Biochemist: The target is the outer membrane protein assembly factor BamB from Legionella clemsonensis.

Target sequence: MWRKPASVYKNMAIDDTTLYITDSDDVVWAINRQNGQVNWKQVALKARGLTEPVLMDNRVIVGDKTGLLHVLAKSNGNLISRAQLGGAITTAPSISRNNIYVMTSNGKLNRFSVS

Starting minibinder sequence: LSEKEIDDFFKYQENSKDAVMTLQFADAKSKKPHNNPPPSNEFQRILMRGAEEAADLVSEYKKYVRKKGKNSPEALKYKRKLRRLILRLAQ

Computed backbone of the complex, before any changes:
């Protein structure tokens, strides 16, 4: 298994094959964990103040400082959907079963069902 | 972890209109102005450690606040359970 500097891996999610990273420029990367090759990158979210990524089925989920929750396809990084919440998202979402949990800066705990 | 943040958290949930939002990640329409001081990142991370259990308790708390009032025995029961959860998660 290849290795990157530890500071690059602090804000990442992992599945069997792939590392998912939100970098300091708010670019989202998918990297093959076996050989370190970049599978895709998503640059359309630059400067939005992204949270670290979390995984849900075939989705990569990040929040941003404007209160948008972004959903990307794991396979190619394309934006599938987004939801506007009532305050900034600065802490990584939590996933349980088919639900996404998000704290927003207005102090509310939000729950989304995916069906 | 401060008692003020915990108390503010309860206050912020009491009038929350957030229900489970459904399929397709449609844009949330909540554009209401707020002057809530943002909870600290630490408090938010604590809540996210037990987000499902916290959300279930918030749901019960809000239900009984609406049905019977925030000082009802049922509302206070769920408030105590949620406070205990938050304190446990902070450890």
């Amino acid at each position: 298994m290849w290795r990157k500097p530890a500071s690059v891996y602090k804000n990442m999610a992992i599945d069997d094959t792939t590392l998912y990273i939100t970098d300091s420029d708010d670019v989202v990367w998918a990297i093959n964990r076996q050989n370190g090759q970049v599978n895709w990158k998503q640059v359309a979210l630059k400067a939005r103040g992204l949270t670290e990524p979390v995984l849900m089925d075939n989705r990569v989920i990040v929040g941003d400082k404007t209160g948008l929750l972004h959903v990307l396809a794991k396979s190619n990084g394309n934006l599938i959907s987004r939801a506007q919440l009532g305050g900034a998202i600065t802490t990584a979402p939590s996933i349980s079963r088919n639900n996404i949990y998000v704290m927003t800066s207005n102090g509310k705990l939000n729950r989304f069902s995916v069906s | 972890l401060s008692e003020k943040e915990i108390d503010d958290f309860f206050k912020y949930q009491e009038n929350s209109k957030d229900a489970v939002m459904t399929l397709q990640f449609a844009d949330a329409k909540s554009k209401k102005p707020h002057n809530n001081p943002p909870p600290s990142n630490e408090f938010q991370r604590i809540l996210m450690r037990g987000a499902e259990e916290a959300a279930d308790l918030v749901s019960e708390y809000k239900k009984y606040v609406r049905k019977k009032g925030k000082n009802s025995p049922e509302a206070l029961k769920y408030k105590r359970k949620l406070r205990r959860l938050i304190l446990r998660l902070a450890q």

Structural biologist: All the structures and binding effects here are computed estimates, which only experiments could confirm.

Biochemist: The first mutant of the binder has tryptophan in place of Tyr12 and methionine in place of Phe43. How does it fare?

Structural biologist: It is predicted to be strongly deleterious. In the starting design, Tyr12 in the first helix rests on target Gly107, and Phe43 in the second rests on target Met103. The mutant has no reliable pose. Either a bulkier ring or a lost one could spoil the fit, so the starting design remains the incumbent.

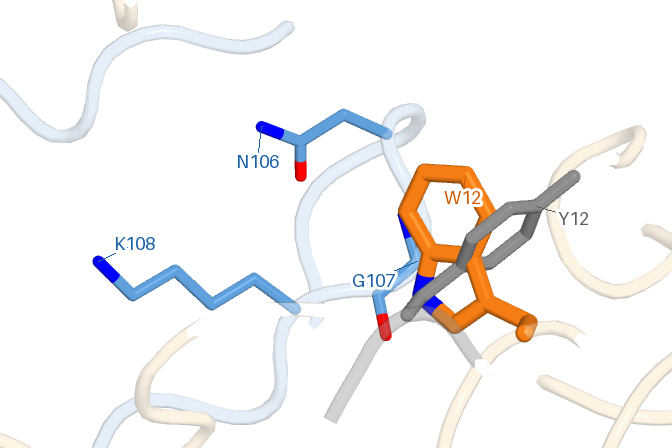
Tryptophan in place of Tyr12 near target Asn106, Gly107 and Lys108, with the old side chain gray, the new one orange and target residues blue. In every panel, a dashed line is a polar contact in that particular model; only those that persist from model to model count as bonds in the text.

Biochemist: What about methionine in place of Leu23, with arginine in place of Gln44?

Structural biologist: That pair is predicted to destabilize the complex severely. Leu23, in the binder's long loop, only grazes target Ser113, whereas Gln44 in the second helix hydrogen-bonds to target Thr91 and lies against Met103. No convincing pose emerges. I suspect the long, charged arginine, though the pairing leaves that open.

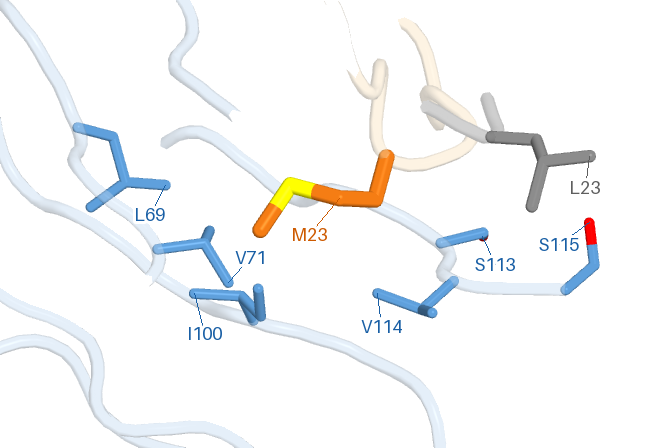
Methionine in place of Leu23, overlaid on the earlier design's pose, near target Leu69, Val71, Ile100 and Ser113.

Biochemist: And phenylalanine in place of Ala54?

Structural biologist: The edit is predicted to be highly deleterious. Ala54, in the third helix, just brushes target Leu109. A ring might seem a good partner for leucine, but the binder no longer docks reliably, perhaps for lack of room.

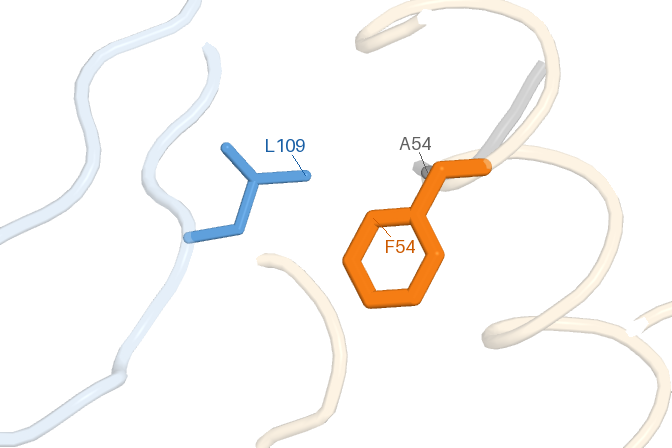
Phenylalanine in place of Ala54, beside target Leu109.

Biochemist: Suppose we have asparagine in place of Asp18 and methionine in place of Ala55.

Structural biologist: Together they are predicted to be deleterious. The loop residue Asp18 lightly touches target Lys108, Leu109 and Asn110, while asparagine makes no lasting contact. In the third helix, methionine extends the alanine's contact with target Tyr101 to Leu109 and Arg111. However, binder Phe9 and Gln13 lose their hold on that same Leu109, and binder Asn36 loses its hydrogen bond to target Asn106. Methionine may be crowding its neighbours, although the lost charge could also matter.

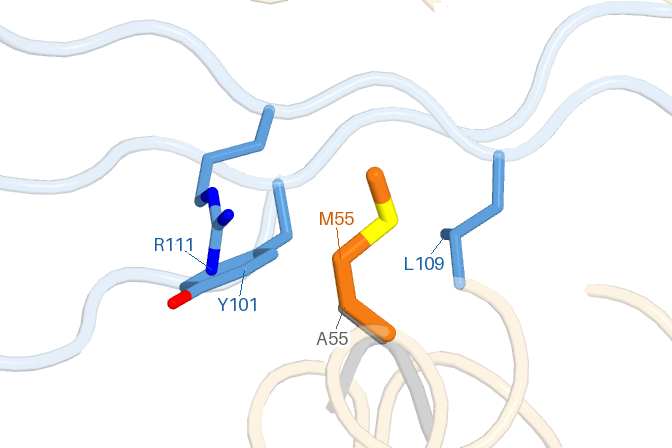
Methionine in place of Ala55, with target Tyr101, Leu109 and Arg111.

Biochemist: What comes of isoleucine in place of both Lys31 and Glu52?

Structural biologist: The complex is predicted to be greatly destabilized. Lys31, in the loop, hardly reaches target Gln84. Glu52, in the third helix, hydrogen-bonds to target Ser96, lies against Tyr101 and forms a salt bridge with Arg97. Isoleucine can make neither polar interaction, and no dependable pose is found. That points toward position 52 without clearing the other edit.

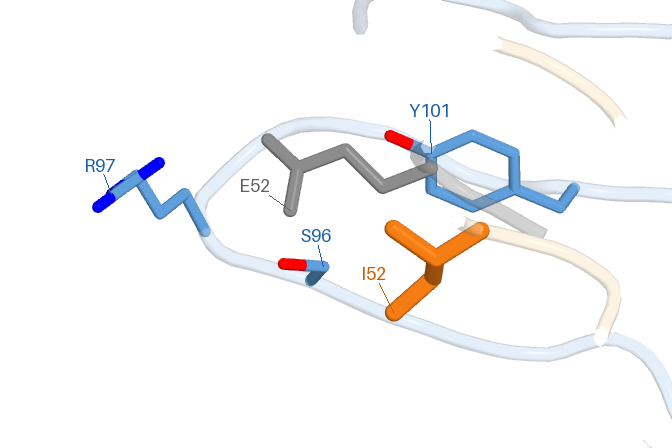
Isoleucine in place of Glu52, with target Ser96, Arg97 and Tyr101.

Biochemist: How about lysine in place of Ala54?

Structural biologist: It is predicted to be strongly deleterious. The alanine's light touch on target Leu109 again gives way to an uncertain pose. Since an aromatic and a charged side chain both fare badly, size is the likeliest shared problem.

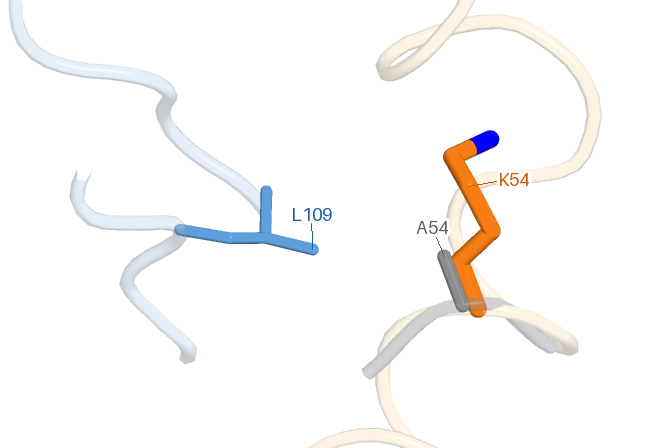
Lysine in place of Ala54, beside target Leu109.

Biochemist: And glutamine in place of Glu52?

Structural biologist: This one is predicted to be neutral. Glutamine keeps the hydrogen bond to target Ser96 and the packing on Ser96 and Tyr101, giving up the salt bridge with Arg97. The charge therefore looks dispensable. With no clear gain, the incumbent keeps its glutamate.

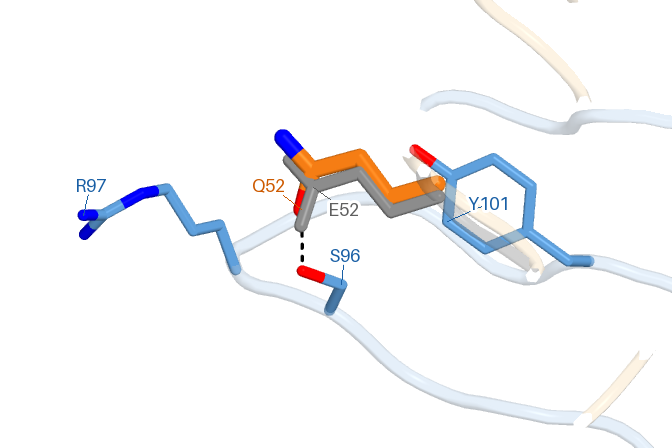
Glutamine in place of Glu52, with target Ser96, Arg97 and Tyr101.

Biochemist: What does leucine in place of Gln44 do?

Structural biologist: On its own, it is predicted to destabilize the complex severely. Leucine might suit target Met103, but it cannot reproduce the glutamine's hydrogen bond to Thr91, and the model finds no trustworthy pose. Taken with the arginine mutant, this suggests a need for both the reach and the neutral amide of glutamine.

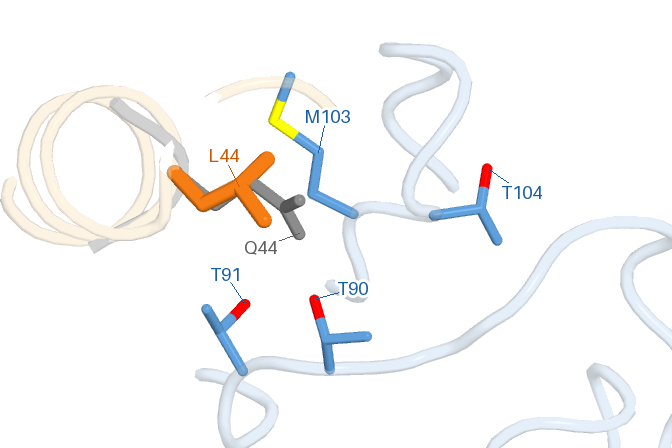
Leucine in place of Gln44, with target Thr90, Thr91, Met103 and Thr104.

Biochemist: Now take asparagine in place of Glu52.

Structural biologist: The predicted effect is neutral, so the incumbent stands. The shorter side chain loses both the hydrogen bond to target Ser96 and the salt bridge with Arg97, yet still packs on Ser96 and Tyr101. Binder Ala55 also picks up target Arg111. Apparently even the hydrogen bond is optional.

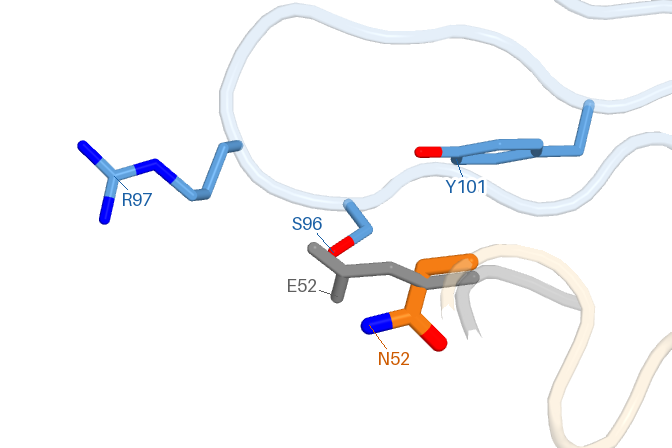
Asparagine in place of Glu52, with target Ser96, Arg97 and Tyr101.

Biochemist: And valine in place of Glu52?

Structural biologist: Valine is predicted to be highly deleterious. It keeps target Tyr101 but loses Ser96 and Arg97 altogether. Despite some new packing elsewhere, binder Phe9 slips off target Leu109, and binder Asn36 stops packing on target Asn106. Lost polar bonds cannot be the whole story, given asparagine. Valine and isoleucine are both hydrophobic and branched at the beta carbon, which may suit neither this helix nor the polar patch opposite.

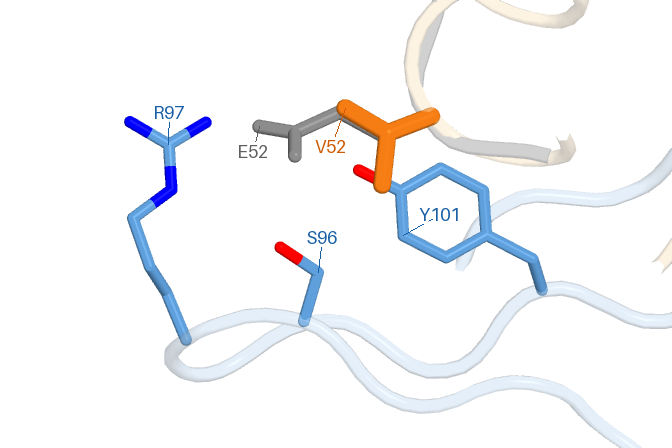
Valine in place of Glu52, with target Ser96, Arg97 and Tyr101.

Biochemist: What happens with glutamine in place of Val20 and arginine in place of Leu23?

Structural biologist: The pair is predicted to be beneficial, and it becomes the incumbent. Val20 packs on target Arg111 and Ser113, whereas glutamine only skims Arg82, Ala83 and Phe112. Arginine trades the leucine's faint contact with target Ser113 for one with Ile80. The gains lie nearby: binder Ala19 meets target Phe112, binder Gln13 meets target Lys108, and binder Met21 settles on target Ser81 while giving up its backbone bond to Ser113. Replacing hydrophobic side chains with polar ones may let the loop reseat itself, but neither edit can take the credit alone.

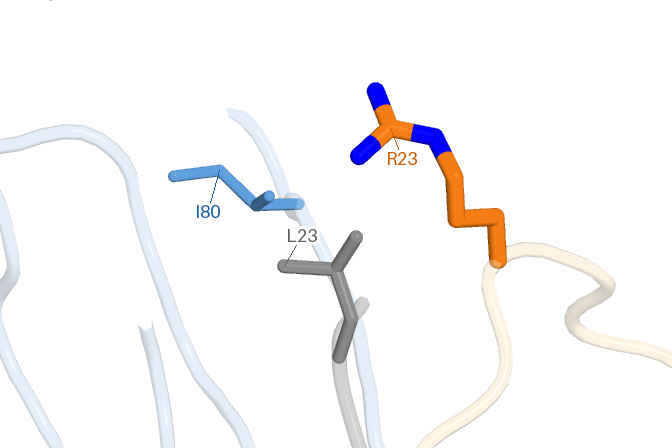
Arginine in place of Leu23 near target Ile80, with the old binder overlaid on the new pose.

Biochemist: On that background, what about valine in place of Gln13?

Structural biologist: It is predicted to destabilize the complex greatly. From the first helix, Gln13 hydrogen-bonds to the backbone of target Gly107 and Leu109 and lies along Lys108. Valine is shorter and has no side-chain donor or acceptor, which probably explains why no credible pose remains.

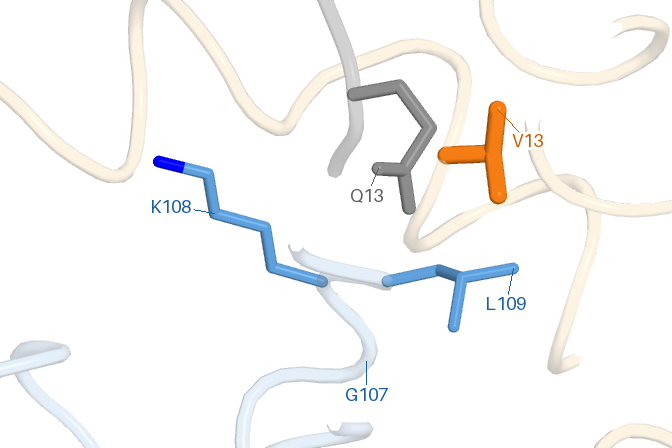
Valine in place of Gln13, with target Gly107, Lys108 and Leu109.

Biochemist: And valine in place of Ala55?

Structural biologist: A strongly deleterious effect is predicted. Valine keeps the alanine's contacts with target Tyr101 and Arg111 and adds Leu109. Other contacts appear too, but binder Phe9 loses target Leu109, binder Gln13 loses target Lys108, and binder Asn36 loses its hydrogen bond to target Asn106. This echoes the methionine mutant, suggesting that extra bulk here displaces more valuable contacts.

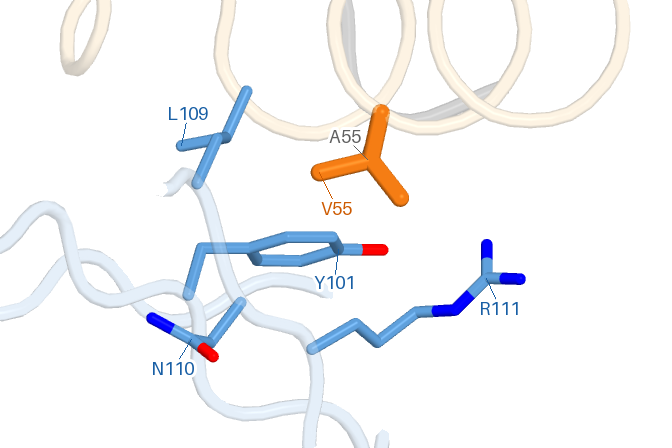
Valine in place of Ala55, with target Tyr101, Leu109, Asn110 and Arg111.

Biochemist: How does the binder do with glutamate in place of Tyr12 and tryptophan in place of Ala51?

Structural biologist: That mutant is predicted to be severely deleterious. Tyr12 covers target Gly107, and Ala51 in the third helix sits against target Tyr101. With both changed, the pose is unreliable. Glutamate removes a flat packing surface and tryptophan may be too large, but their effects cannot be separated.

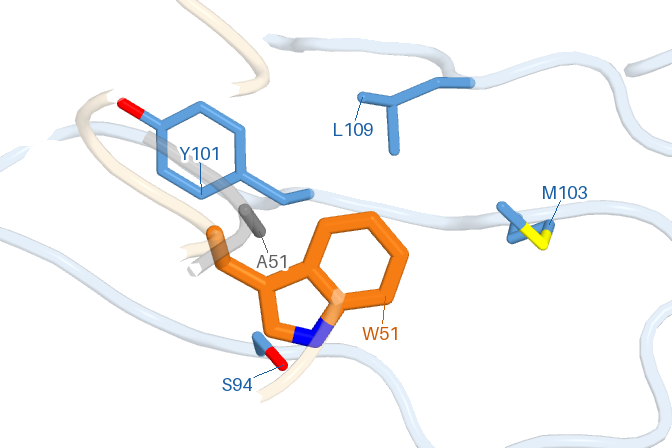
Tryptophan in place of Ala51, with target Ser94, Tyr101, Met103 and Leu109.

Biochemist: What about glutamate in place of Met21?

Structural biologist: The edit is predicted to destabilize the complex. In the incumbent, Met21 nestles among target Val71, Ser81, Arg82, Ala83 and Phe112. Glutamate merely grazes target Arg111, and the pose shifts, costing binder Phe9 and Gln13 their contacts with target Leu109 despite gains elsewhere. A carboxylate is presumably unwelcome in such a largely hydrophobic niche.

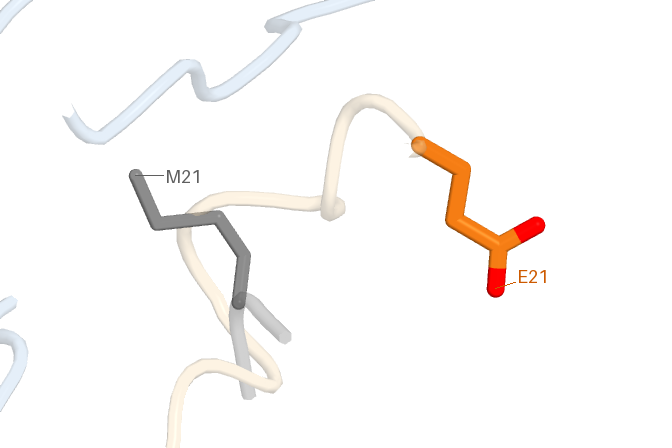
Glutamate in place of Met21, with the old binder overlaid on the new pose.

Biochemist: And serine in place of Pro37?

Structural biologist: Serine is predicted to stabilize the complex, making this mutant the incumbent. Both residues only brush target Ser105, while nearby binder Pro39 gains packing on target Met103. A more flexible loop may settle better, but that same contact appears in several poorer mutants, so the contacts do not really explain the gain.

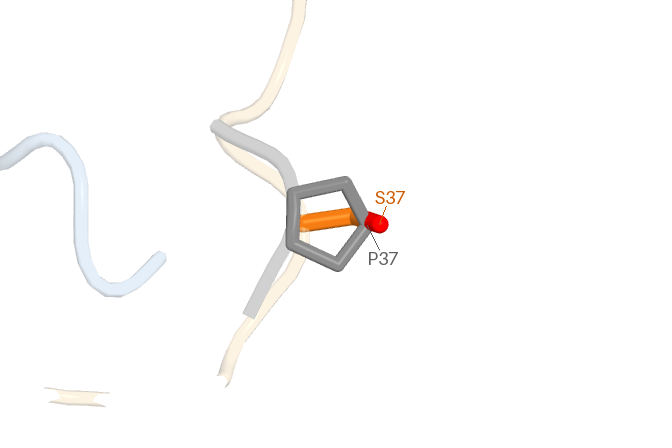
Serine in place of Pro37 in the binder's loop.

Biochemist: Next door, what does alanine in place of Pro38 do?

Structural biologist: It is predicted to be highly deleterious. Pro38 packs on target Ser105, which alanine scarcely reaches. Binder Pro39 also loses Ser105, and binder Asn36 lets go of target Asn106. New polar links from binder Ser16 and Asp18 to target Lys108 do not compensate. This proline's rigid ring probably holds its neighbours against the target loop.

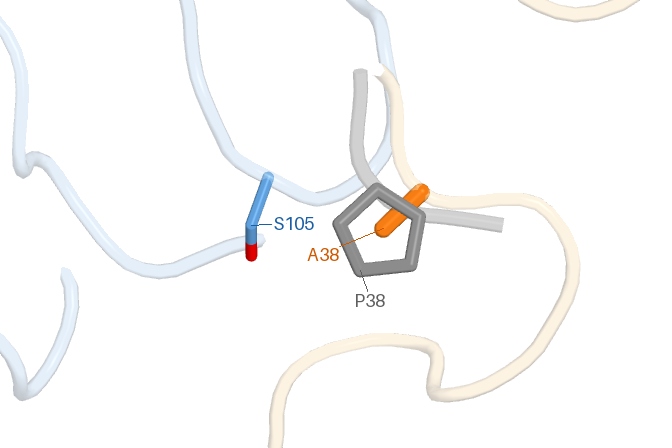
Alanine in place of Pro38, beside target Ser105.

Biochemist: What about methionine in place of Phe9?

Structural biologist: The prediction is a large destabilization of the complex. Phe9, in the first helix, spans target Met103 and Leu109, and with methionine the binder finds no secure pose. Hydrophobicity alone seems insufficient, so the broad, rigid ring probably matters.

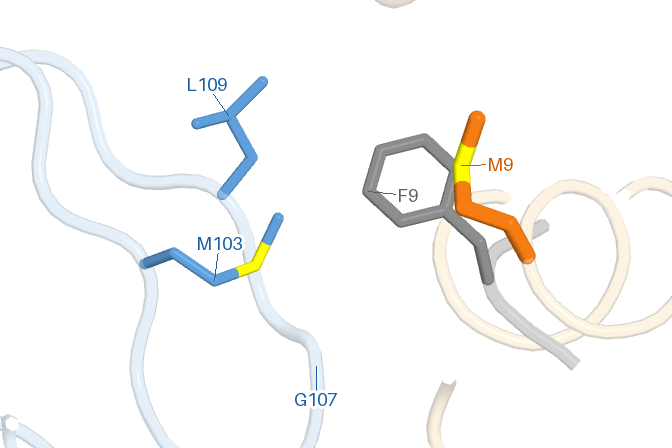
Methionine in place of Phe9, with target Met103, Gly107 and Leu109.

Biochemist: And leucine in place of Phe25?

Structural biologist: That is predicted to be strongly deleterious. From the loop, Phe25 lies across target Leu79, Ile80, Ser81 and Arg82. Leucine makes no stable contact, and binder Met21 also loses target Leu69, Val71 and Arg82. The ring appears both to cover this stretch and to keep the methionine seated.

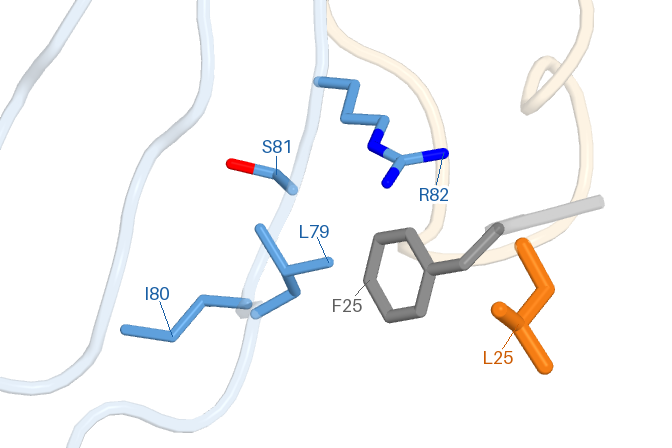
Leucine in place of Phe25, with target Leu79, Ile80, Ser81 and Arg82.

Biochemist: Which design comes out best overall?

Structural biologist: The one with glutamine in place of Val20, arginine in place of Leu23 and serine in place of Pro37. It is predicted to form a much more stable complex than the starting design, and its modelled interface is confident.

Its sequence is: LSEKEIDDFFKYQENSKDAQMTRQFADAKSKKPHNNSPPSNEFQRILMRGAEEAADLVSEYKKYVRKKGKNSPEALKYKRKLRRLILRLAQ

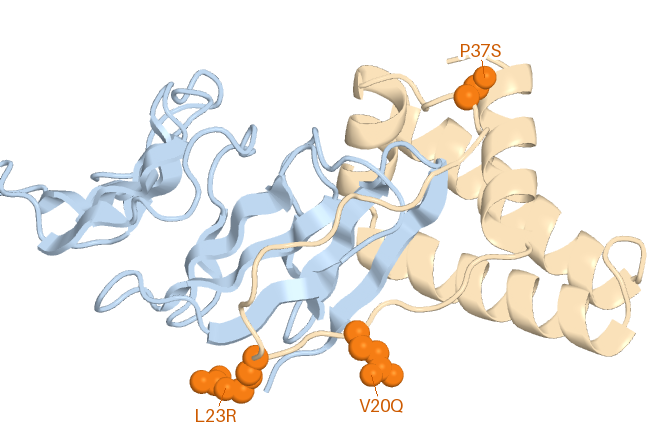
The whole final complex, with the target pale blue, the binder pale orange and the side chains that differ from the start as orange spheres.

Biochemist: So what does this target want from a binder?

Structural biologist: The predictions favor hydrophobic cover on two patches. Target Met103 and Leu109 take the aromatic ring of binder Phe9, with binder Phe43, Leu47 and Met48 also on Met103. The region around target Val71, Ser81 and Phe112 takes binder Met21, backed by the ring of Phe25. Smaller or more flexible substitutes for Phe9 and Phe25, or a negative charge at position 21, are disfavored.

They also favor glutamines at binder positions 13 and 44, bonding to the target backbone at Gly107 and Leu109 and to target Thr91, and a proline at binder position 38 against target Ser105. Binder position 52 accepts glutamate, glutamine or asparagine, but branched hydrophobic residues are best avoided. Binder positions 54 and 55, and perhaps 51, should stay small, since added bulk fares poorly even when it adds contacts.

The predicted gains come from the binder's loop, with polar residues at positions 20 and 23 together and serine at 37. These replace side chains with modest contacts of their own, and may help by letting their neighbours fit the target better.